# Substitutions in a minibinder against a COQ10 START domain protein

The target is a coenzyme Q-binding protein COQ10 START domain-containing protein from unclassified Armatimonadota.

Target sequence: MVTRVYETRIAAPVEALRAFHESVEALVKLTPPGTKVEIIGEDVAVREGALHVLRIRQGPLTTVWKARLSDVTENGFVDTMEAGPAKYWRHHHEFLPDGEGCLLRDTVTFQAPGGPLSPVVHALFLNRQVDAMFAHRHQVTKRELEQNRVEPGHEAG

Starting binder sequence: MDDAFTPEDRRRLEDYKGILAAAAIFNVGGPDSWTPEQRAYLREARREVRYYLRKERRDRARQ

A model of the two together, with the target as the first chain:
Amino acid sequence: MVTRVYETRIAAPVEALRAFHESVEALVKLTPPGTKVEIIGEDVAVREGALHVLRIRQGPLTTVWKARLSDVTENGFVDTMEAGPAKYWRHHHEFLPDGEGCLLRDTVTFQAPGGPLSPVVHALFLNRQVDAMFAHRHQVTKRELEQNRVEPGHEAG
Amino acid sequence: MDDAFTPEDRRRLEDYKGILAAAAIFNVGGPDSWTPEQRAYLREARREVRYYLRKERRDRARQ
């Protein structure tokens, strides 16, 4: 069982960060290259008790990811994997005000598959893969929010 | 030798399938970003999946 915390300061209002995360469509934008994500569940809202169901395809490999949402507030939510490739996955999303900007914090607790081989799977690649995935997600989110900040037609002063 | 597909065999099969799925889902840099050690581990996982899938097919054919 491994826990990682990823934090990124974003020069945009926290309301923009919240809005970016209001649907599973943002997850599609955050998907790394070479992976295709299909939303196959009916519920796409970030809502208490929602079940987000995704089909994930990378080359010939297809798997289903089911995430149950809980603790939904204006400052974040938790998604817990009910089906997917890990033995355990809990992801706490936090959207925190920080001056005129905001802080994106992701706390992830996860357990690699492989039974007795799980510690080796963690050490060899899963820990680094999760680090790389969140680095990508934070980079995309920061870029999208900071570049689109003037979207309401107002010139930055 | 042992043609029966046991609950332990299914657990092992699912463990190896999970390893392959996790590697694919979290692979930000693509297959070419894997180290030789990581590639060897994934090759072994693929061999295990094929072994257990063949064992399962043989057991099903006996039934």
């Amino acid at each position: 069982m491994v826990t990682r915390v990823y934090e990124t300061r974003i020069a945009a209002p926290v309301e923009a960060l919240r809005a970016f995360h209001e649907s599973v469509e943002a997850l599609v934008k955050l998907t790394p290259p070479g992976t295709k994500v299909e939303i196959i569940g009916e519920d796409v809202a970030v809502r208490e008790g929602a079940l987000h169901v995704l089909r994930i395809r990378q080359g010939p490999l297809t798997t289903v990811w089911k995430a149950r949402l809980s603790d939904v507030t204006e400052n974040g939510f938790v998604d817990t994997m009910e089906a997917g490739p890990a033995k355990y996955w809990r992801h706490h999303h936090e959207f925190l005000p920080d001056g005129e900007g905001c802080l994106l914090r992701d706390t992830v607790t996860f357990q690699a598959p492989g039974g007795p081989l799980s510690p080796v799977v963690h050490a060899l690649f899963l820990n680094r893969q999760v680090d790389a995935m969140f680095a990508h997600r934070h980079q995309v989110t920061k870029r999208e929010l900071e570049q689109n900040r003037v979207e309401p037609g107002h010139e930055a002063g | 030798m042992d043609d029966a597909f046991t609950p332990e065999d299914r657990r092992r099969l699912e463990d190896y399938k999970g390893i392959l799925a996790a590697a694919a889902i979290f692979n930000v840099g693509g297959p070419d970003s894997w180290t030789p050690e990581q590639r060897a581990y994934l090759r072994e996982a693929r061999r295990e999946v094929r072994y257990y899938l063949r064992k399962e097919r043989r057991d099903r054919a006996r039934q």

All structures and binding effects here are computed estimates that only experiments could confirm.

## The binder's two helices and their connecting loop

Per the model, D15E/E37Q moves binding neither up nor down relative to the template, meaning the best design so far, here the starting binder. It lengthens an acidic side chain in helix 1 and removes a charge from helix 2. Neither design can be placed reliably on the target, so there are no contacts to compare, and the template stays.

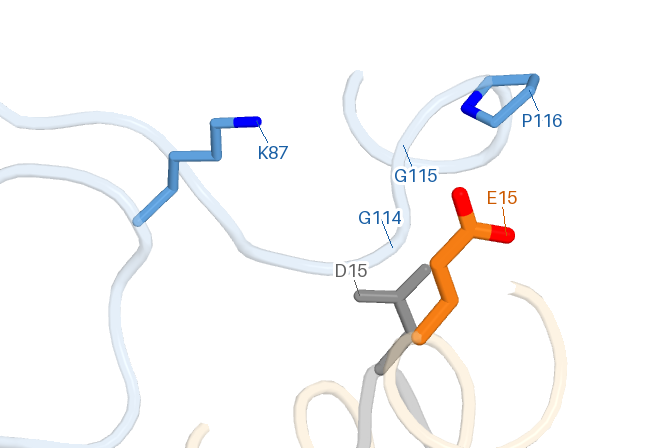
Binder substitution D15E with target K87, G114, G115 and P116, showing the old side chain in gray, the new one in orange and target residues in blue. Throughout, dashed lines are the polar contacts of just the one model drawn; some don't hold up in repeat predictions, and the text doesn't count them.

Once A22G/T35V is made, the binder is predicted to grip more loosely than the template. Glycine may destabilize helix 1, and valine removes a hydroxyl that could cap the start of helix 2. Without a dependable complex, both explanations are conjecture.

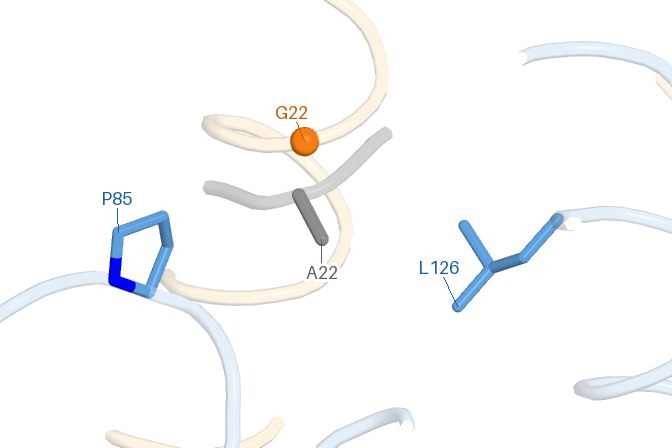
A22G with target P85 and L126.

Judged against the template, the A23P/Q38R variant's modelled hold is looser. Proline lacks the backbone NH that helix 1 would use, and arginine adds length and charge to helix 2. Either could be responsible, and the docking is too uncertain to say.

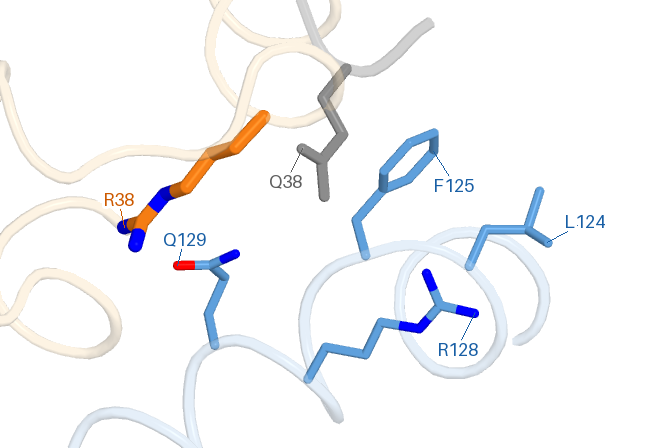
Q38R with target L124, F125, R128 and Q129.

The computed verdict on G18A/T35L is neutral for binding. Alanine generally suits a helix better than glycine, and leucine makes the loop more hydrophobic, but the binder still finds no definite position. The pair is not kept.

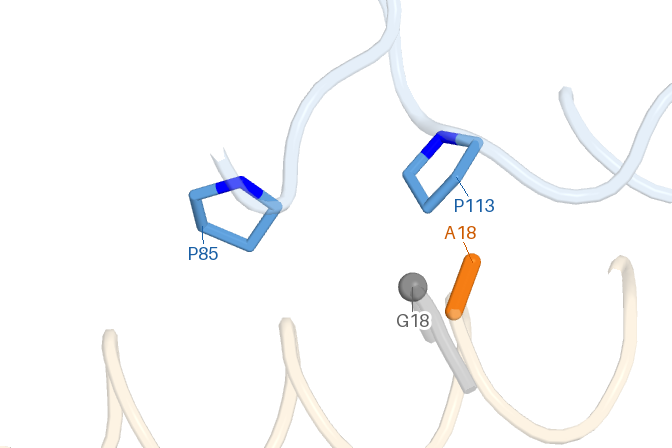
G18A with target P85 and P113.

Carrying F26N/W34T, the binder is expected to attach less firmly. Aromatic residues in helix 1 and the loop both become small and polar. Lost hydrophobic surface is a plausible cause, though no trustworthy contacts are available to support it.

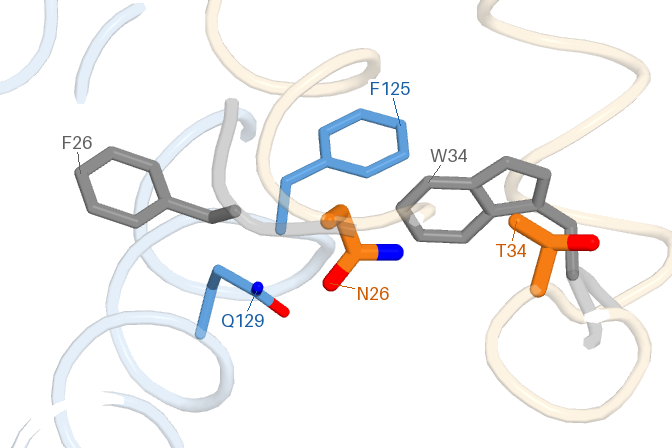
F26N/W34T with target F125 and Q129, the old binder laid onto the new pose.

## Around the alanine stretch of helix 1

After A22Y/Y41W, modelled binding stays about level with the template. Each helix gains aromatic bulk, yet the placement remains unresolved and the template is unchanged. A tie between two poorly placed designs says little about whether these rings would fit a formed interface.

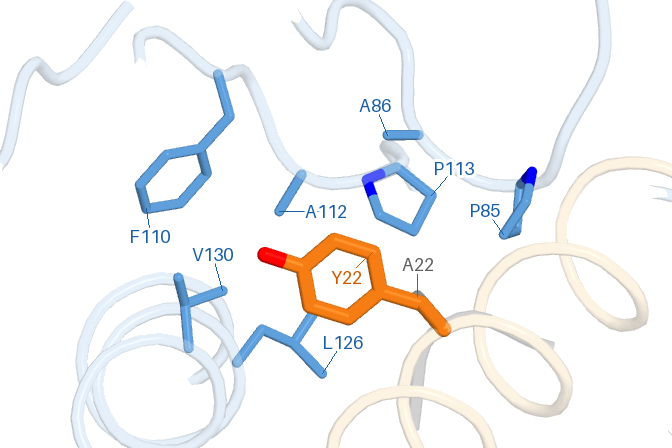
A22Y with target P85, A86, P113, L126 and V130.

With A23H/A24T in place, the predicted grip is about as tight as the template's. Neighboring alanines in helix 1 become larger residues able to form side-chain hydrogen bonds, but no reliable partners emerge on the target. Both alanines stay.

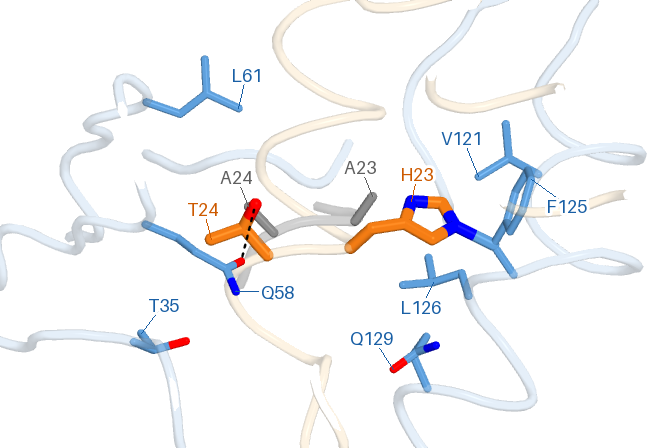
A23H/A24T with target Q58, L61, F125, L126 and Q129.

The A21Q/N27V variant's computed hold is neither firmer nor looser. It adds a polar amide to helix 1 and removes one from the loop. The binding geometry is still undetermined, and neither substitution is adopted.

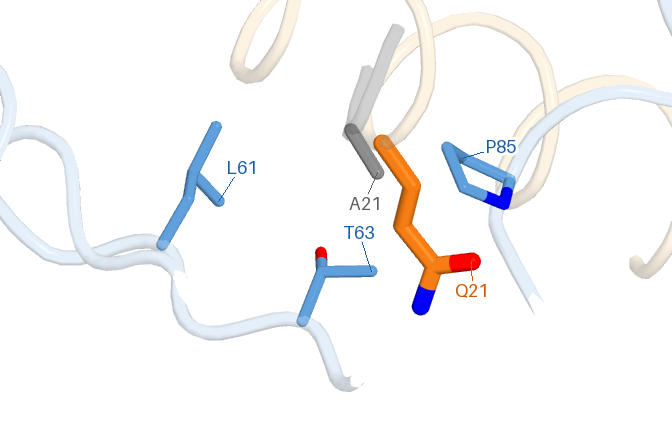
A21Q with target L61, T63 and P85.

D15E/I25A is predicted to be neutral for binding. The longer acid at binder position 15 now accompanies a cut from isoleucine to a single methyl group near the end of helix 1. No convincing complex forms, and the starting binder remains the template.

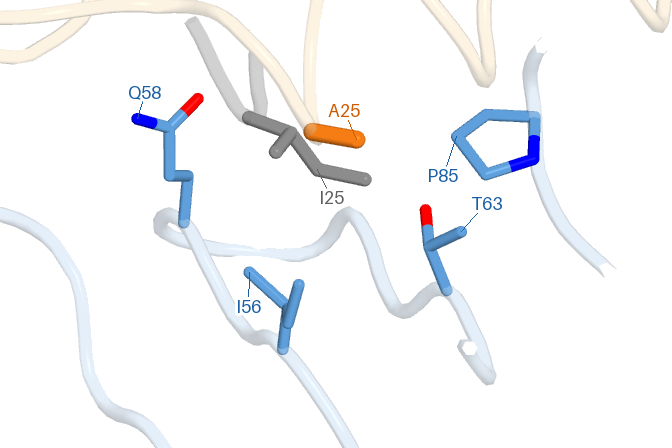
I25A with target I56, Q58, T63 and P85.

Bearing A21I/I25V, the binder is expected to attach far more firmly, and it now settles into a well-defined position. Binder I21 rests against target T63 and P85, while V25, one helical turn along, meets target I56 and P85. These branched hydrophobic side chains appear to share a patch formed by the target's strands and the P85 loop. Adding bulk at 21 while trimming it at 25 may improve the fit, although neither change is tested alone. This variant becomes the template.

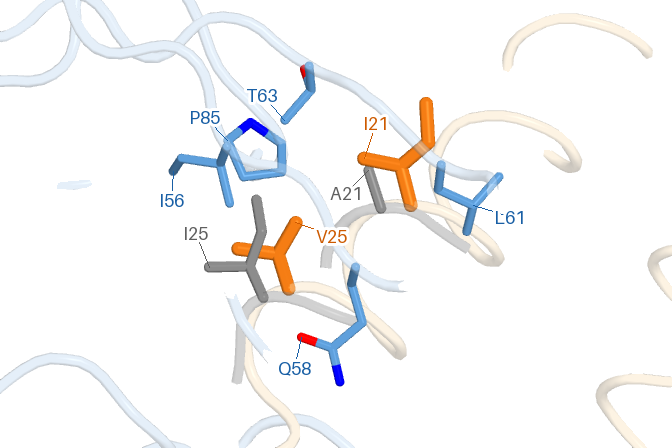
A21I/I25V with target I56, Q58, L61, T63 and P85.

Per the model, A22I/F26Y sends binding sharply downward from the new template, and the defined placement is lost. In the template, binder A22 lies against target P113, and F26 sits among target W65, P85, W89, L126, Q129, V130 and M133. That largely nonpolar pocket may have no room or partner for a tyrosine hydroxyl. Isoleucine could equally crowd the P113 loop.

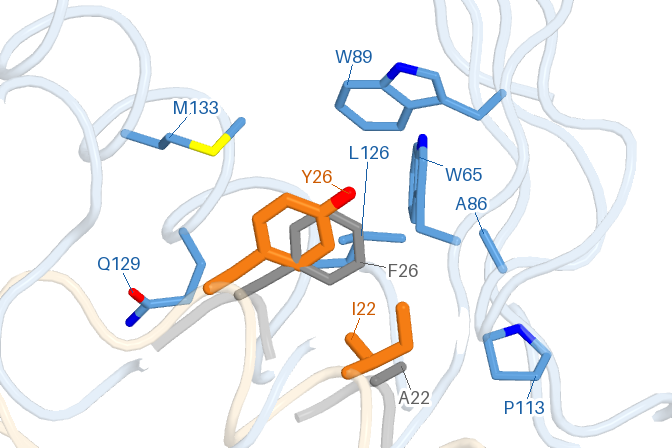
A22I/F26Y with target W65, W89, P113, L126, Q129 and M133.

Once A24P/V28P is introduced, the predicted grip is much looser and the binder's location becomes uncertain. Template A24 touches target Q58 and hydrogen-bonds to it through the backbone, while V28 in the loop covers target P32, A132 and M133. Prolines probably distort the end of helix 1 or the loop, which would also disturb the intervening F26.

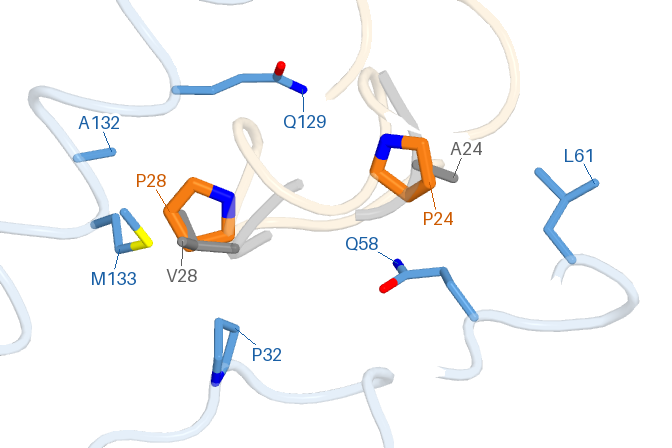
A24P/V28P with target P32, Q58, A132 and M133, the variant laid onto the earlier design's pose.

## Helix 2 and its neighbors

Set against the template, A22T/Q38H has a far looser modelled hold, with no reliable docking. Binder Q38 in helix 2 lies along target L124 and F125 and hydrogen-bonds to the L124 backbone, a reach that histidine may not reproduce. Threonine also puts a branched side chain where binder A22 meets target P113, so the loss cannot be assigned to one site.

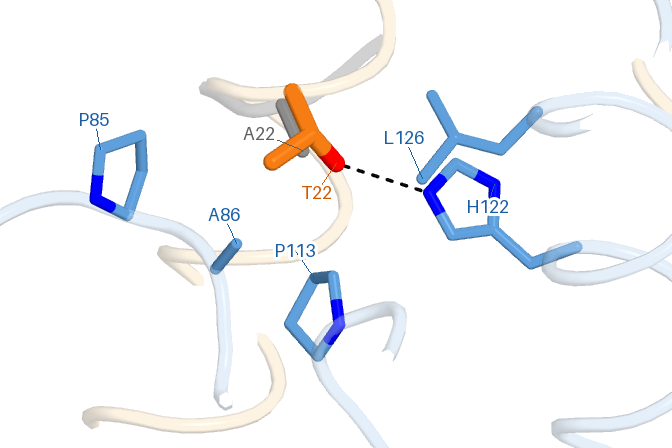
A22T with target P85, A86, P113, H122 and L126.

The prediction for L20I/Q38I is strongly destabilizing for binding, and the complex again loses definition. Binder L20 only grazes target L61, whereas isoleucine at 38 cannot supply glutamine's hydrogen bond to target L124. Position 38 is therefore the likelier cause. Arginine, histidine and isoleucine there all accompany predicted losses, though always alongside another substitution.

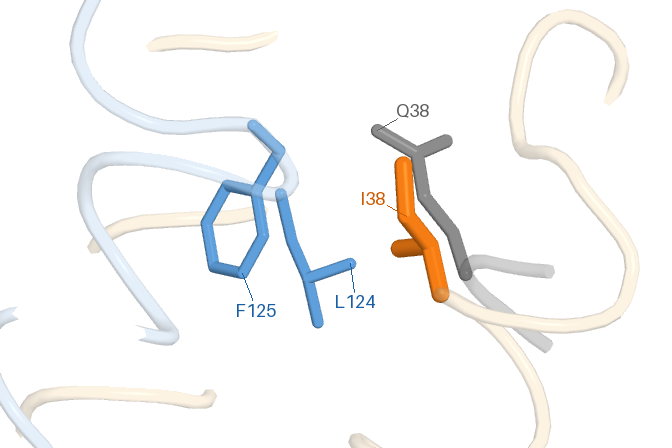
Q38I with target L124 and F125.

Carrying W34Y/Y41F, the binder is computed to attach much more firmly. In the loop, W34 only brushes target Q129, whereas Y34 lies against target F125. In helix 2, F41 keeps the same partners as Y41, namely target V120, L124 and F125. The smaller ring at 34 may reach F125 more easily, and dropping the hydroxyl at 41 may suit this nonpolar face of the target's helix. Their contributions cannot be separated, and both enter the template.

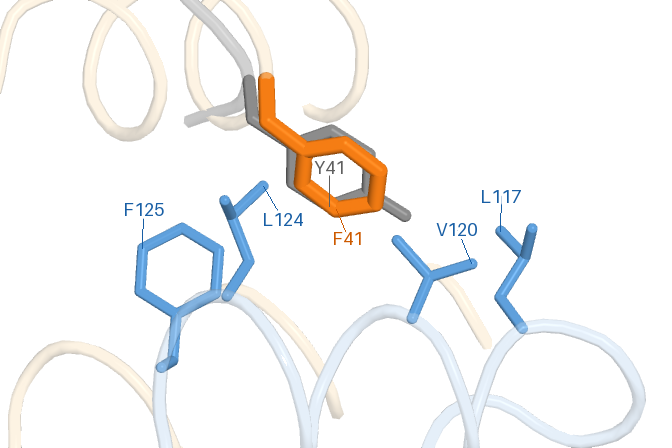
Y41F with target L117, V120, L124 and F125.

After D3E/E37K, predicted binding moves neither up nor down. Binder position 3, near the N terminus, makes no lasting target contact as either acid. At 37, lysine leans on target L124 as glutamate does, suggesting that the contact depends on the side chain's hydrocarbon portion more than its charge. The template keeps D3 and E37.

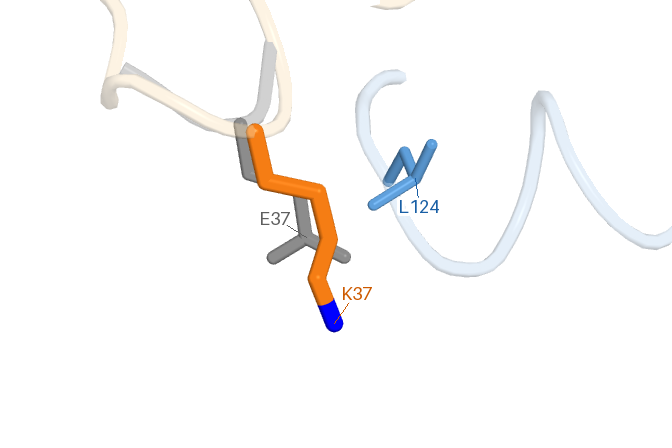
E37K with target L124.

## Binder positions 26 and 41 and their partner substitutions

Once V25A/F26G is made, the binder is expected to grip far more loosely than the template. Binder A25 still touches target P85 and gains a backbone hydrogen bond to target Q58, but loses valine's contact with target I56. G26 merely skims target Q58 and Q129, vacating the pocket around target W65, W89, L126 and M133.

The effects spread: binder V28 leaves target A132 and M133, binder E37 leaves target L124, and binder A24 picks up target L61. Removal of the phenyl ring probably dominates, consistent with the predicted losses in variants carrying asparagine or tyrosine at 26.

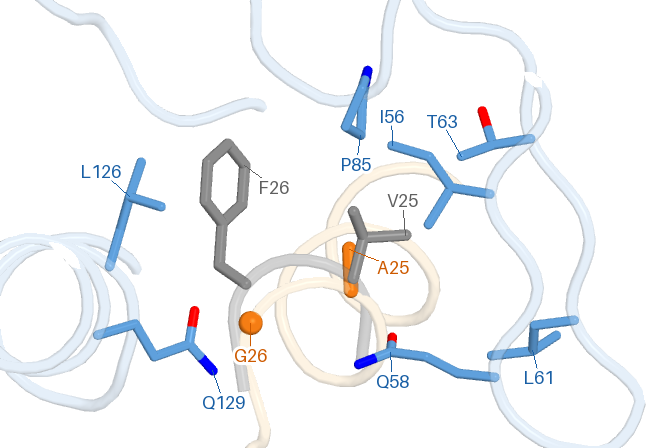
V25A/F26G with target I56, Q58, P85, L126 and Q129.

The G18V/F41I variant's modelled hold is much looser than the template's, and its position cannot be established. Binder G18 makes only glancing contact with target P113, and valine may intrude on that loop. Isoleucine at 41 remains hydrophobic but lacks the flat ring that spans target V120, L124 and F125. Either change could unseat the binder.

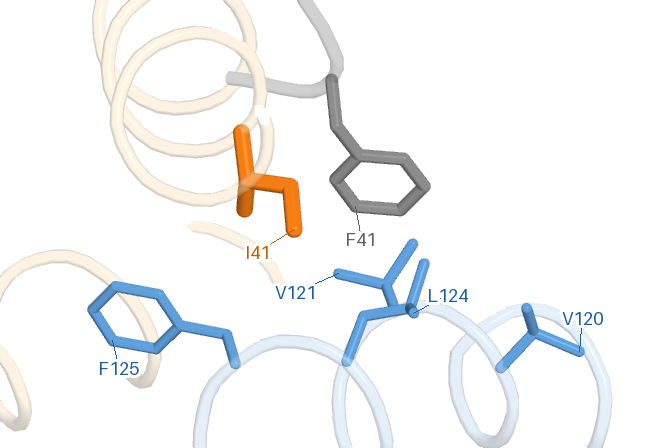
F41I with target V120, V121, L124 and F125.

I19N/F41W is computed to be strongly destabilizing for binding. Binder I19 contacts target G114, L117 and V121. Asparagine keeps V121 and instead touches target P113, hydrogen-bonding to its backbone, but gives up G114 and L117. Binder W41 retains target L124 and F125 while shifting from V120 to V121. The new hydrogen bond apparently fails to offset a polar residue on a hydrophobic patch, a displaced ring, or both. The template is retained.

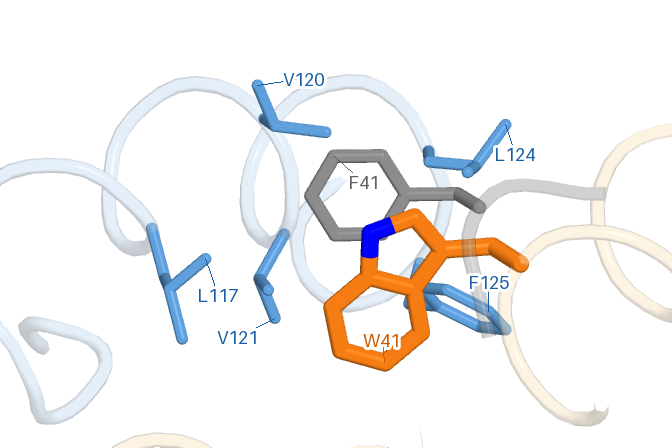
F41W with target L117, V120, V121, L124 and F125.

## The complete interface

The best design overall carries A21I/I25V/W34Y/Y41F. It is predicted to bind far better than the starting binder and has a well-defined modelled interface.

Final binder sequence: MDDAFTPEDRRRLEDYKGILIAAAVFNVGGPDSYTPEQRAFLREARREVRYYLRKERRDRARQ

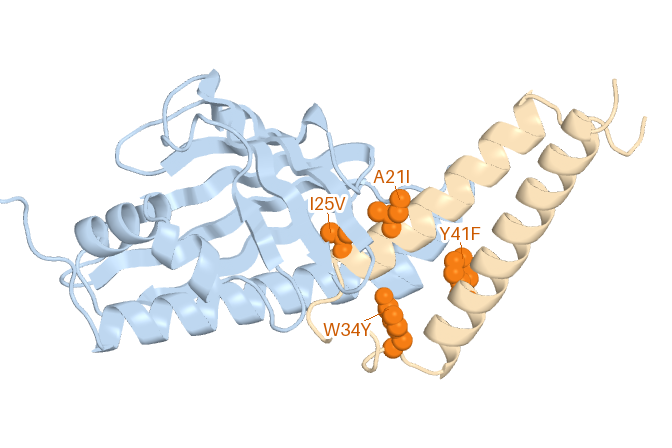
The whole final complex, with the target in pale blue, the binder in pale orange and side chains that differ from the start as orange spheres.

## What the target wants from a binder

The predictions favor a mostly hydrophobic interface, with phenylalanine at binder position 26 filling the pocket lined by target W65, P85, W89, L126, Q129 and M133. Beside it, V25 covers target I56 and P85, and V28 covers target P32, A132 and M133. Isoleucine at 21 arrives with V25 and is worth keeping, although its own contacts do not persist in the final model.

Along the target's helical surface from L117 to F125, the predictions favor nonpolar and aromatic side chains. Binder Y16 meets target L117, and I19 spans target G114, L117 and V121. Target F125 is surrounded by binder A23, Y34, Q38, F41 and L42, with F41 also reaching target V120 and L124. Hydrogen bonds are sparse: the backbones of binder A23 and A24 engage target Q129 and Q58 respectively, and binder Q38 engages the backbone of target L124. Binder position 37 appears to accept either charge.

The predictions disfavor prolines at binder positions 23, 24 and 28, branched residues at 18 and 22 beside the target's P113 loop, glycine at 22, and asparagine at 19. They also argue against the tested replacements for F26 and Q38, and against isoleucine or tryptophan in place of F41. Because every variant pairs two substitutions, each of these preferences remains an inference about the individual position.